Nanobody edits against a Prevotella maintenance system killer protein

The binder, a nanobody, covers a surface made of one face of a helix, nearby strands and loops, and the N-terminal stretch of its target, the maintenance system killer protein from Prevotella. All structures and outcomes here are computed, and none comes from an assay.

Target sequence (possibly one domain of the protein): MKQQVKSAIHLKDVQLFLDECQRKRERVWITALTSKGEIHQYDGWLVQSSHWRAGTHDFLNPVSRQIRKVRDVLIFSINGHPVYI

Starting nanobody: EVQLVESGGGLVQPGGSLRLSCTTSTSLDNFFSMGWYRQAPGKQRELVASILSRFFPLYADSMKGRFTISRDNARNTVFLEMNNLTTEDTAVYYCNAKRSEGDTEVVDYWGQGTQVTVSS

The predicted pose of the binder on its target:
Amino acid sequence: MKQQVKSAIHLKDVQLFLDECQRKRERVWITALTSKGEIHQYDGWLVQSSHWRAGTHDFLNPVSRQIRKVRDVLIFSINGHPVYI
Amino acid sequence: EVQLVESGGGLVQPGGSLRLSCTTSTSLDNFFSMGWYRQAPGKQRELVASILSRFFPLYADSMKGRFTISRDNARNTVFLEMNNLTTEDTAVYYCNAKRSEGDTEVVDYWGQGTQVTVSS
Repeated sequence: MKQQVKSAIHLKDVQLFLDECQRKRERVWITALTSKGEIHQYDGWLVQSSHWRAGTHDFLNPVSRQIRKVRDVLIFSINGHPVYI
Repeated sequence: EVQLVESGGGLVQPGGSLRLSCTTSTSLDNFFSMGWYRQAPGKQRELVASILSRFFPLYADSMKGRFTISRDNARNTVFLEMNNLTTEDTAVYYCNAKRSEGDTEVVDYWGQGTQVTVSS
């Protein structure tokens, strides 16, 4: 049985958290919708760059060195906490 | 094996304060999220506060301003300071920690809980 945990992180806090993680070089755990409509998990990635006006962040996989751009509004979960608007 | 042990619960009058502690068996730096949830009888377990990574506190809206989460790496301990308690804060409070296991799995660890009772 799935236990629903009422937890919430607001989108503005997501953006603040990601920017701080970039600054501190902290890894993040993100679940987001891709541009192709797929749900992807970015587990333990670094924040490579922040694009405030575009509302996106680039994430870097520290092992594979892949870089992926993610739209902030399409992030559904961050560090184990669901996102709401 | 990861163990989380809560302490500091008890009986307190409305308007009172309590400080909860959660001590882990391993370094806090092994966890990408640590925090506190609570569950009142007949209610769903709900987030109270969490620290994302090592530095970013997150609070449920109803607790903002009254509760403070903090951590002490040297003692492997996360704290929850609760102020201006009301009867609606009565619940079992659980410590939670989240960690990657290997490259692919996120695992939640839970403590046994500590009872907080706010009653006149």

Residues are numbered sequentially along each chain, without an antibody numbering scheme. Each trial makes one edit to the parent, the leading design at that point.

Trial 1. What does Ser53Ile do in the binder's CDR2? Prediction: It is expected to reduce affinity sharply. Ser53 rests against the target's Phe17, whereas the isoleucine variant cannot be placed reliably on the target. A branched, nonpolar side chain may fit poorly beside the target's polar Glu26 and Asn79.

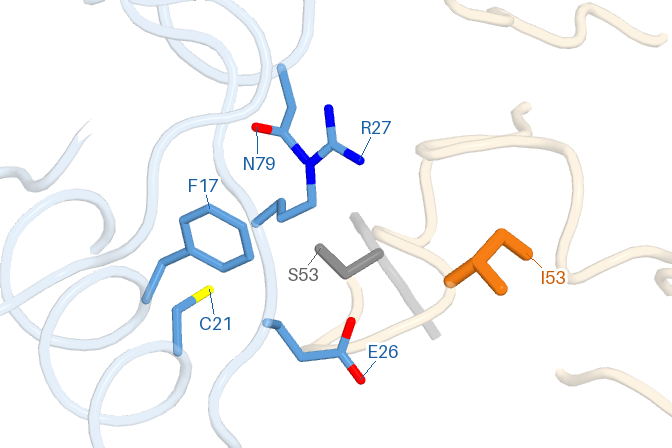
Ser53Ile laid onto the parent's pose near Phe17, Glu26 and Asn79, with the old side chain gray, the new one orange and target residues blue. Only one of the repeated predictions is pictured each time, with dashes for its possible hydrogen bonds; the description keeps to bonds found in a majority of the models.

Trial 2. How does Arg54Lys, also in CDR2, fare? Prediction: It comes out ahead and becomes the parent. Both positive side chains form a salt bridge with the target's Glu26, so that contact does not explain the gain. Shifts elsewhere may contribute: the binder's Tyr37, Gln44 and Lys98 now meet the target's Ser7, Lys6 and His81, respectively, although Leu52 leaves His81.

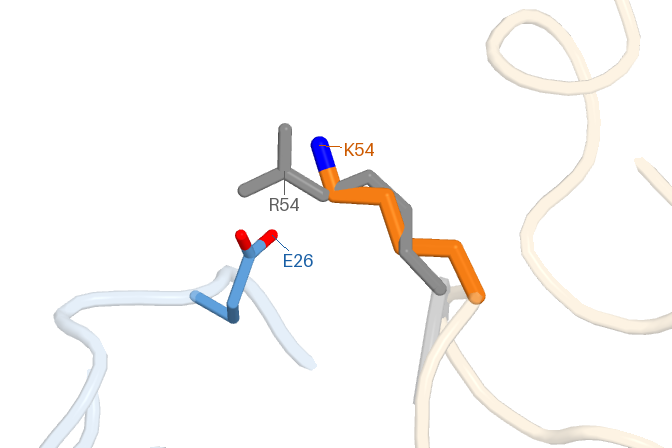
Arg54Lys beside the target's Glu26.

Trial 3. What follows from Phe32Met in CDR1? Prediction: Affinity is essentially unchanged, and the parent stays. Like phenylalanine, methionine lies against the target's Trp29 and Asn79 and keeps a backbone hydrogen bond to Asn79. A flexible hydrophobic chain can apparently stand in for the ring in this parent.

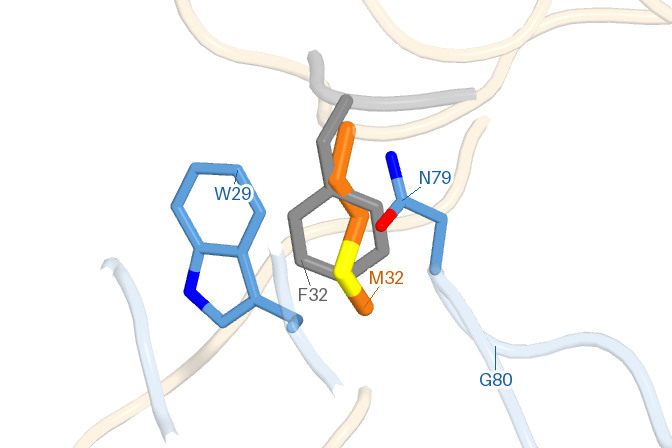
Phe32Met with the target's Trp29, Asn79 and Gly80.

Trial 4. How does Ser53Asn in CDR2 compare? Prediction: It is predicted to strengthen binding and is carried forward alongside Lys54. Asparagine keeps serine's contact with the target's Phe17 and adds hydrogen bonds to Asn79 and the backbone of Arg27. Its compact amide probably reaches polar partners that serine misses and isoleucine cannot satisfy. Elsewhere, the binder's Val106 meets Gly80, while Ser50 loses its hydrogen bond to His81.

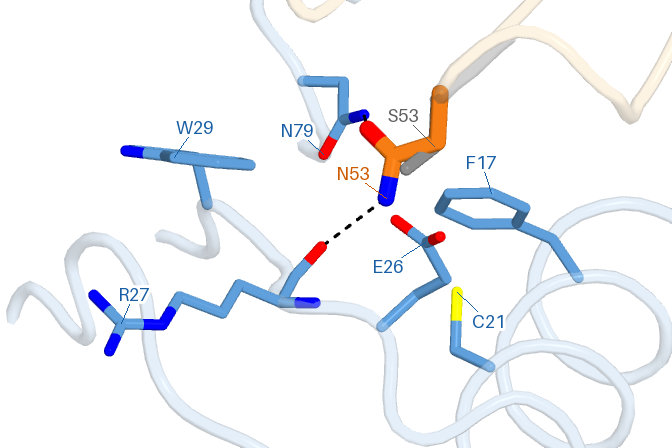
Ser53Asn among the target's Phe17, Arg27, Trp29 and Asn79.

Trial 5. What happens with Asn53Arg at the same position? Prediction: The effect is strongly negative, so Asn53 stays. Where asparagine bonds to the target's Arg27 backbone and Asn79, arginine leaves the complex without a dependable arrangement. Together with serine and isoleucine, this suggests a site suited to side chains that are both small and polar.

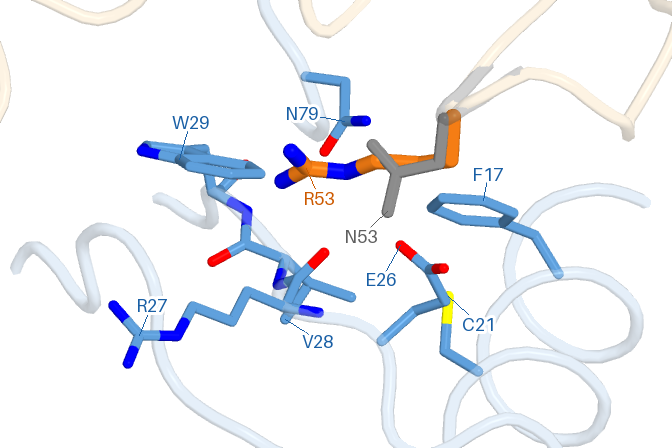
Asn53Arg laid onto the parent's pose near the target's Phe17, Glu26, Arg27 and Asn79.

Trial 6. What is the effect of Ser50Asp in CDR2? Prediction: It is expected to weaken binding greatly. Ser50 only grazes the target's His81, while aspartate presses against it and forms a hydrogen bond. However, the binder's Ser33 loses its own bond to His81, and Phe32 its backbone bond to Asn79. Despite some new contacts elsewhere, burying a charge and disturbing CDR1 may cost more than aspartate gains.

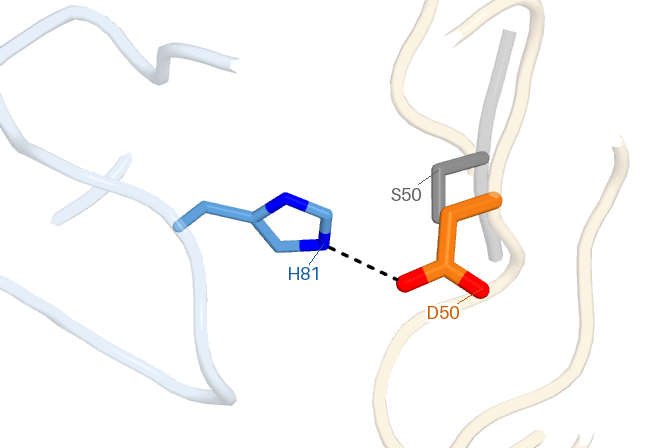
Ser50Asp beside the target's His81.

Trial 7. Where does Leu58Val in CDR2 leave the design? Prediction: It comes out about level, and Leu58 is retained. Both side chains touch the target's Ile9 and Asp13, so a shorter aliphatic group seems sufficient. Other changes run both ways: the binder's Asp61 gains a hydrogen bond to Tyr84, for example, while Tyr37 leaves Val5 and Ser7.

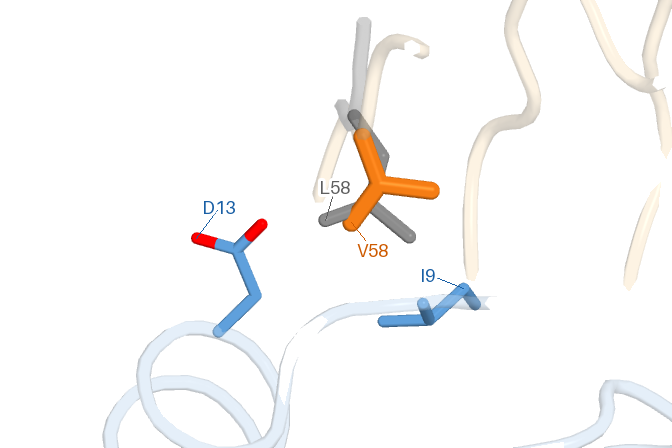
Leu58Val with the target's Ile9 and Asp13.

Trial 8. How does the design respond to Phe55Val in CDR2? Prediction: It falls far behind the parent. Phe55 spreads across the target's Phe17, Glu20, Cys21 and Lys24 on the helix and the adjacent Glu26. Valine merely brushes Glu20, Lys24 and Glu26. It is hydrophobic, but probably too small to cover this patch.

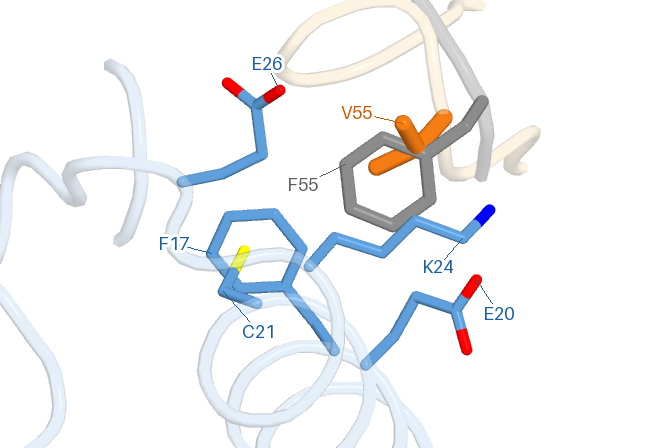
Phe55Val with the target's Phe17, Glu20, Cys21, Lys24 and Glu26.

Trial 9. What does Leu58Met bring to CDR2? Prediction: The effect is negative, and the parent stands. Methionine keeps leucine's contact with the target's Ile9 but trades Asp13 for His81. The binder's framework residues Gln39 and Arg45 also lose contacts with Gln3 and Val5. A longer, unbranched chain may seat the binder less well than leucine or valine does.

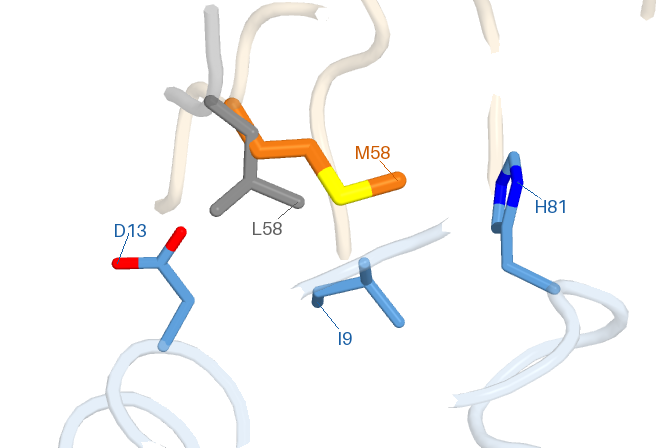
Leu58Met with the target's Ile9, Asp13 and His81.

Trial 10. How does Phe32Met fare now that the parent carries Asn53? Prediction: This time it is expected to reduce affinity. Methionine again preserves the contacts with the target's Trp29 and Asn79, so these do not explain the drop. The binder's framework does lose contacts with Gln3, Val5 and Ser7. An edit's effect can apparently depend on the parent that receives it.

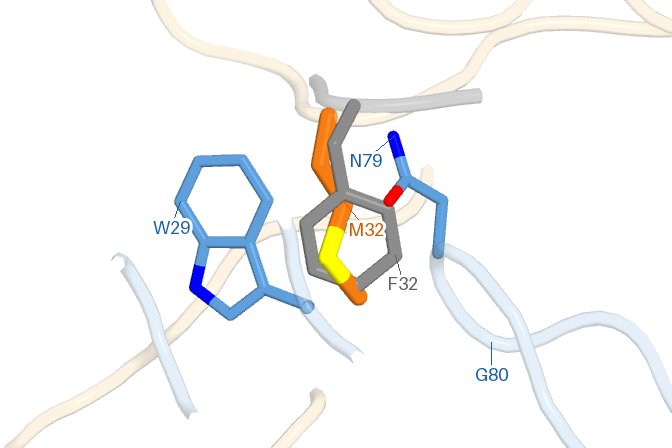
Phe32Met beside the target's Trp29, Asn79 and Gly80.

Trial 11. What comes of Leu58Lys in CDR2? Prediction: It is predicted to weaken binding severely. Leucine's contacts with the target's Ile9 and Asp13 give way to a complex with no trustworthy placement. Although Asp13 offers an opposite charge, lysine's length and charged tip probably suit the nonpolar Ile9 poorly.

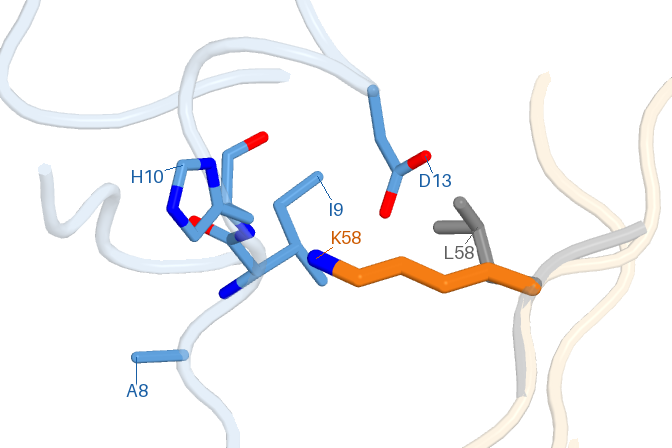
Leu58Lys laid onto the parent's pose near the target's Ala8, Ile9, His10 and Asp13.

Trial 12. What is the outcome of Phe55Arg in CDR2? Prediction: A large loss of affinity is expected. Arginine forms a salt bridge with the target's Glu26 but gives up the ring's contacts with Phe17, Glu20, Cys21 and Lys24. Charge pairing seems a poor substitute for an aromatic group here.

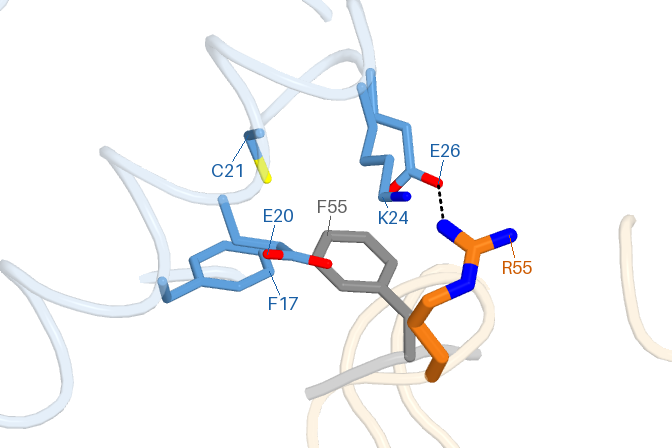
Phe55Arg with the target's Phe17, Glu20, Cys21, Lys24 and Glu26.

Trial 13. How does Lys98Thr in CDR3 affect the design? Prediction: It comes out far behind. Lys98 lies along the target's Gly80 and His81, whereas threonine leaves both and hydrogen-bonds to Lys6. The binder's Arg45 also loses its backbone pairing with Lys6. Lysine's long chain may be needed to reach the Gly80 loop and keep the framework seated.

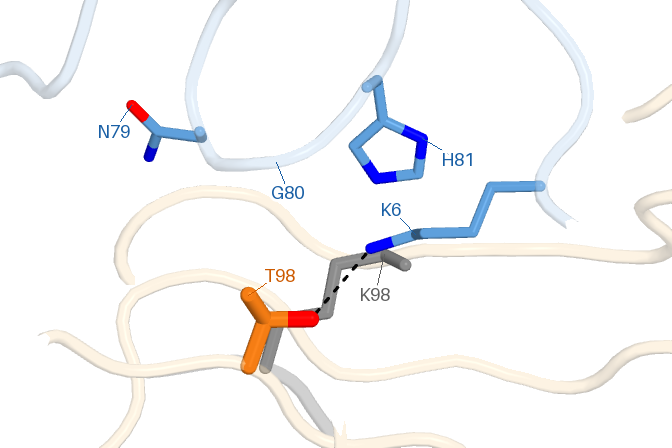
Lys98Thr with the target's Lys6, Asn79, Gly80 and His81.

Trial 14. What does Phe55Tyr do in CDR2? Prediction: Affinity stays about the same, and Phe55 is kept. Tyrosine holds no persistent target contact in place of phenylalanine's broad coverage of the helix, though the binder's Asn53 gains a hydrogen bond to Glu26. The contacts do not explain this tolerance. Since valine and arginine fare so poorly, an aromatic ring may matter even without a fixed resting place.

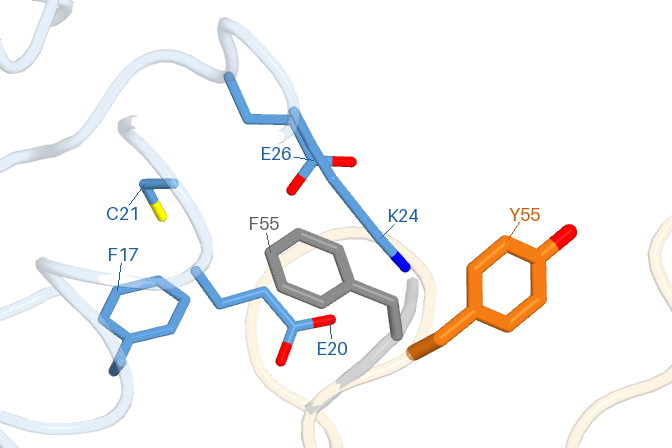
Phe55Tyr with the target's Phe17, Glu20, Cys21, Lys24 and Glu26.

Trial 15. How does Thr104Arg in CDR3 compare? Prediction: The effect is neutral, so Thr104 remains. Threonine hydrogen-bonds to the target's Gln41 and touches Asp43. Arginine lies against Gln41 and bonds to it through the backbone, but forms no salt bridge with Asp43. This position seems able to accommodate quite different side chains.

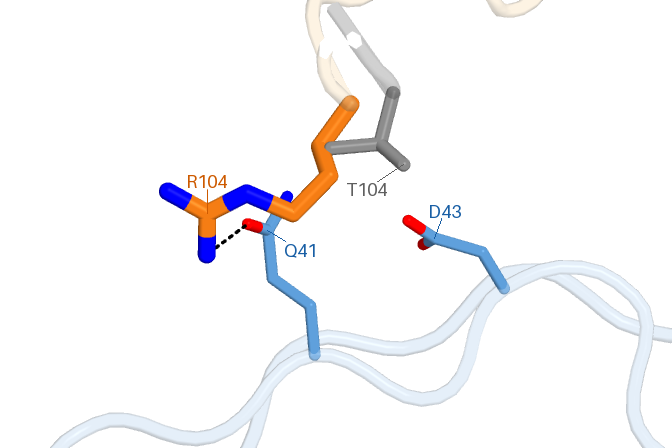
Thr104Arg beside the target's Gln41 and Asp43.

Trial 16. What results from Phe32Tyr in CDR1? Prediction: It is predicted to weaken binding and is not kept. Tyrosine retains the contacts with the target's Trp29 and Asn79, including the backbone hydrogen bond. As with methionine in this parent, the binder's Gln39 and Arg45 lose contacts with Gln3 and Val5, hinting at a shift in seating that local contacts do not explain.

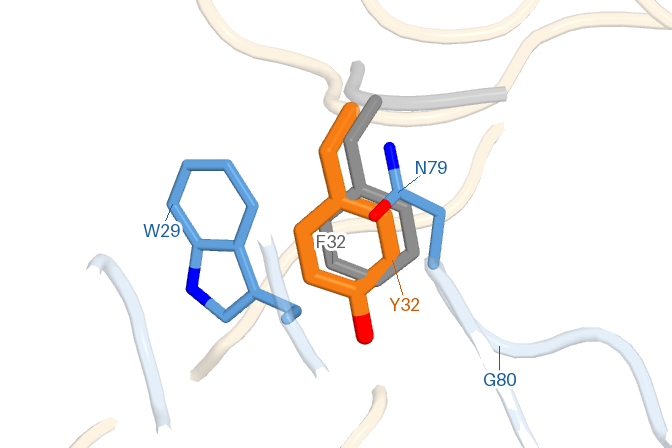
Phe32Tyr with the target's Trp29, Asn79 and Gly80.

The best design overall is the one from trial 4, carrying Ser53Asn and Arg54Lys. It comes out far ahead of the start in the prediction, and its interface is modelled with confidence.

Final nanobody: EVQLVESGGGLVQPGGSLRLSCTTSTSLDNFFSMGWYRQAPGKQRELVASILNKFFPLYADSMKGRFTISRDNARNTVFLEMNNLTTEDTAVYYCNAKRSEGDTEVVDYWGQGTQVTVSS

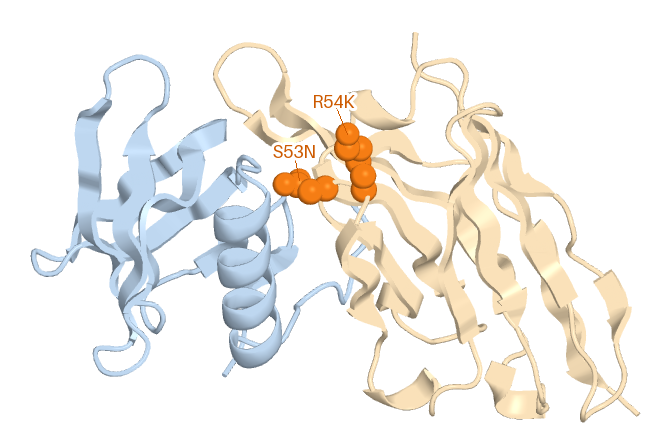
The final complex, with the target pale blue, the binder pale orange and the side chains changed from the start as orange spheres.

Against this target, the predictions favor a small polar side chain at binder position 53, best of all asparagine, bonding to the target's Asn79 and Arg27 backbone. They prefer lysine to arginine at 54, near Glu26, and an aromatic ring at 55, where phenylalanine covers the helix. They also favor leucine or valine at 58 against Ile9, phenylalanine at 32 against Trp29, and lysine at 98 along Gly80 and His81. The binder's framework contacts with the target's N-terminal stretch accompany these choices, though they are never edited directly.

The predictions disfavor isoleucine or arginine at 53, valine or arginine at 55, long unbranched chains at 58, aspartate at 50 and threonine at 98. With Asn53 present, methionine and tyrosine at 32 are also best avoided. A new hydrogen bond or salt bridge is not expected to help when it displaces a well-fitting set of contacts.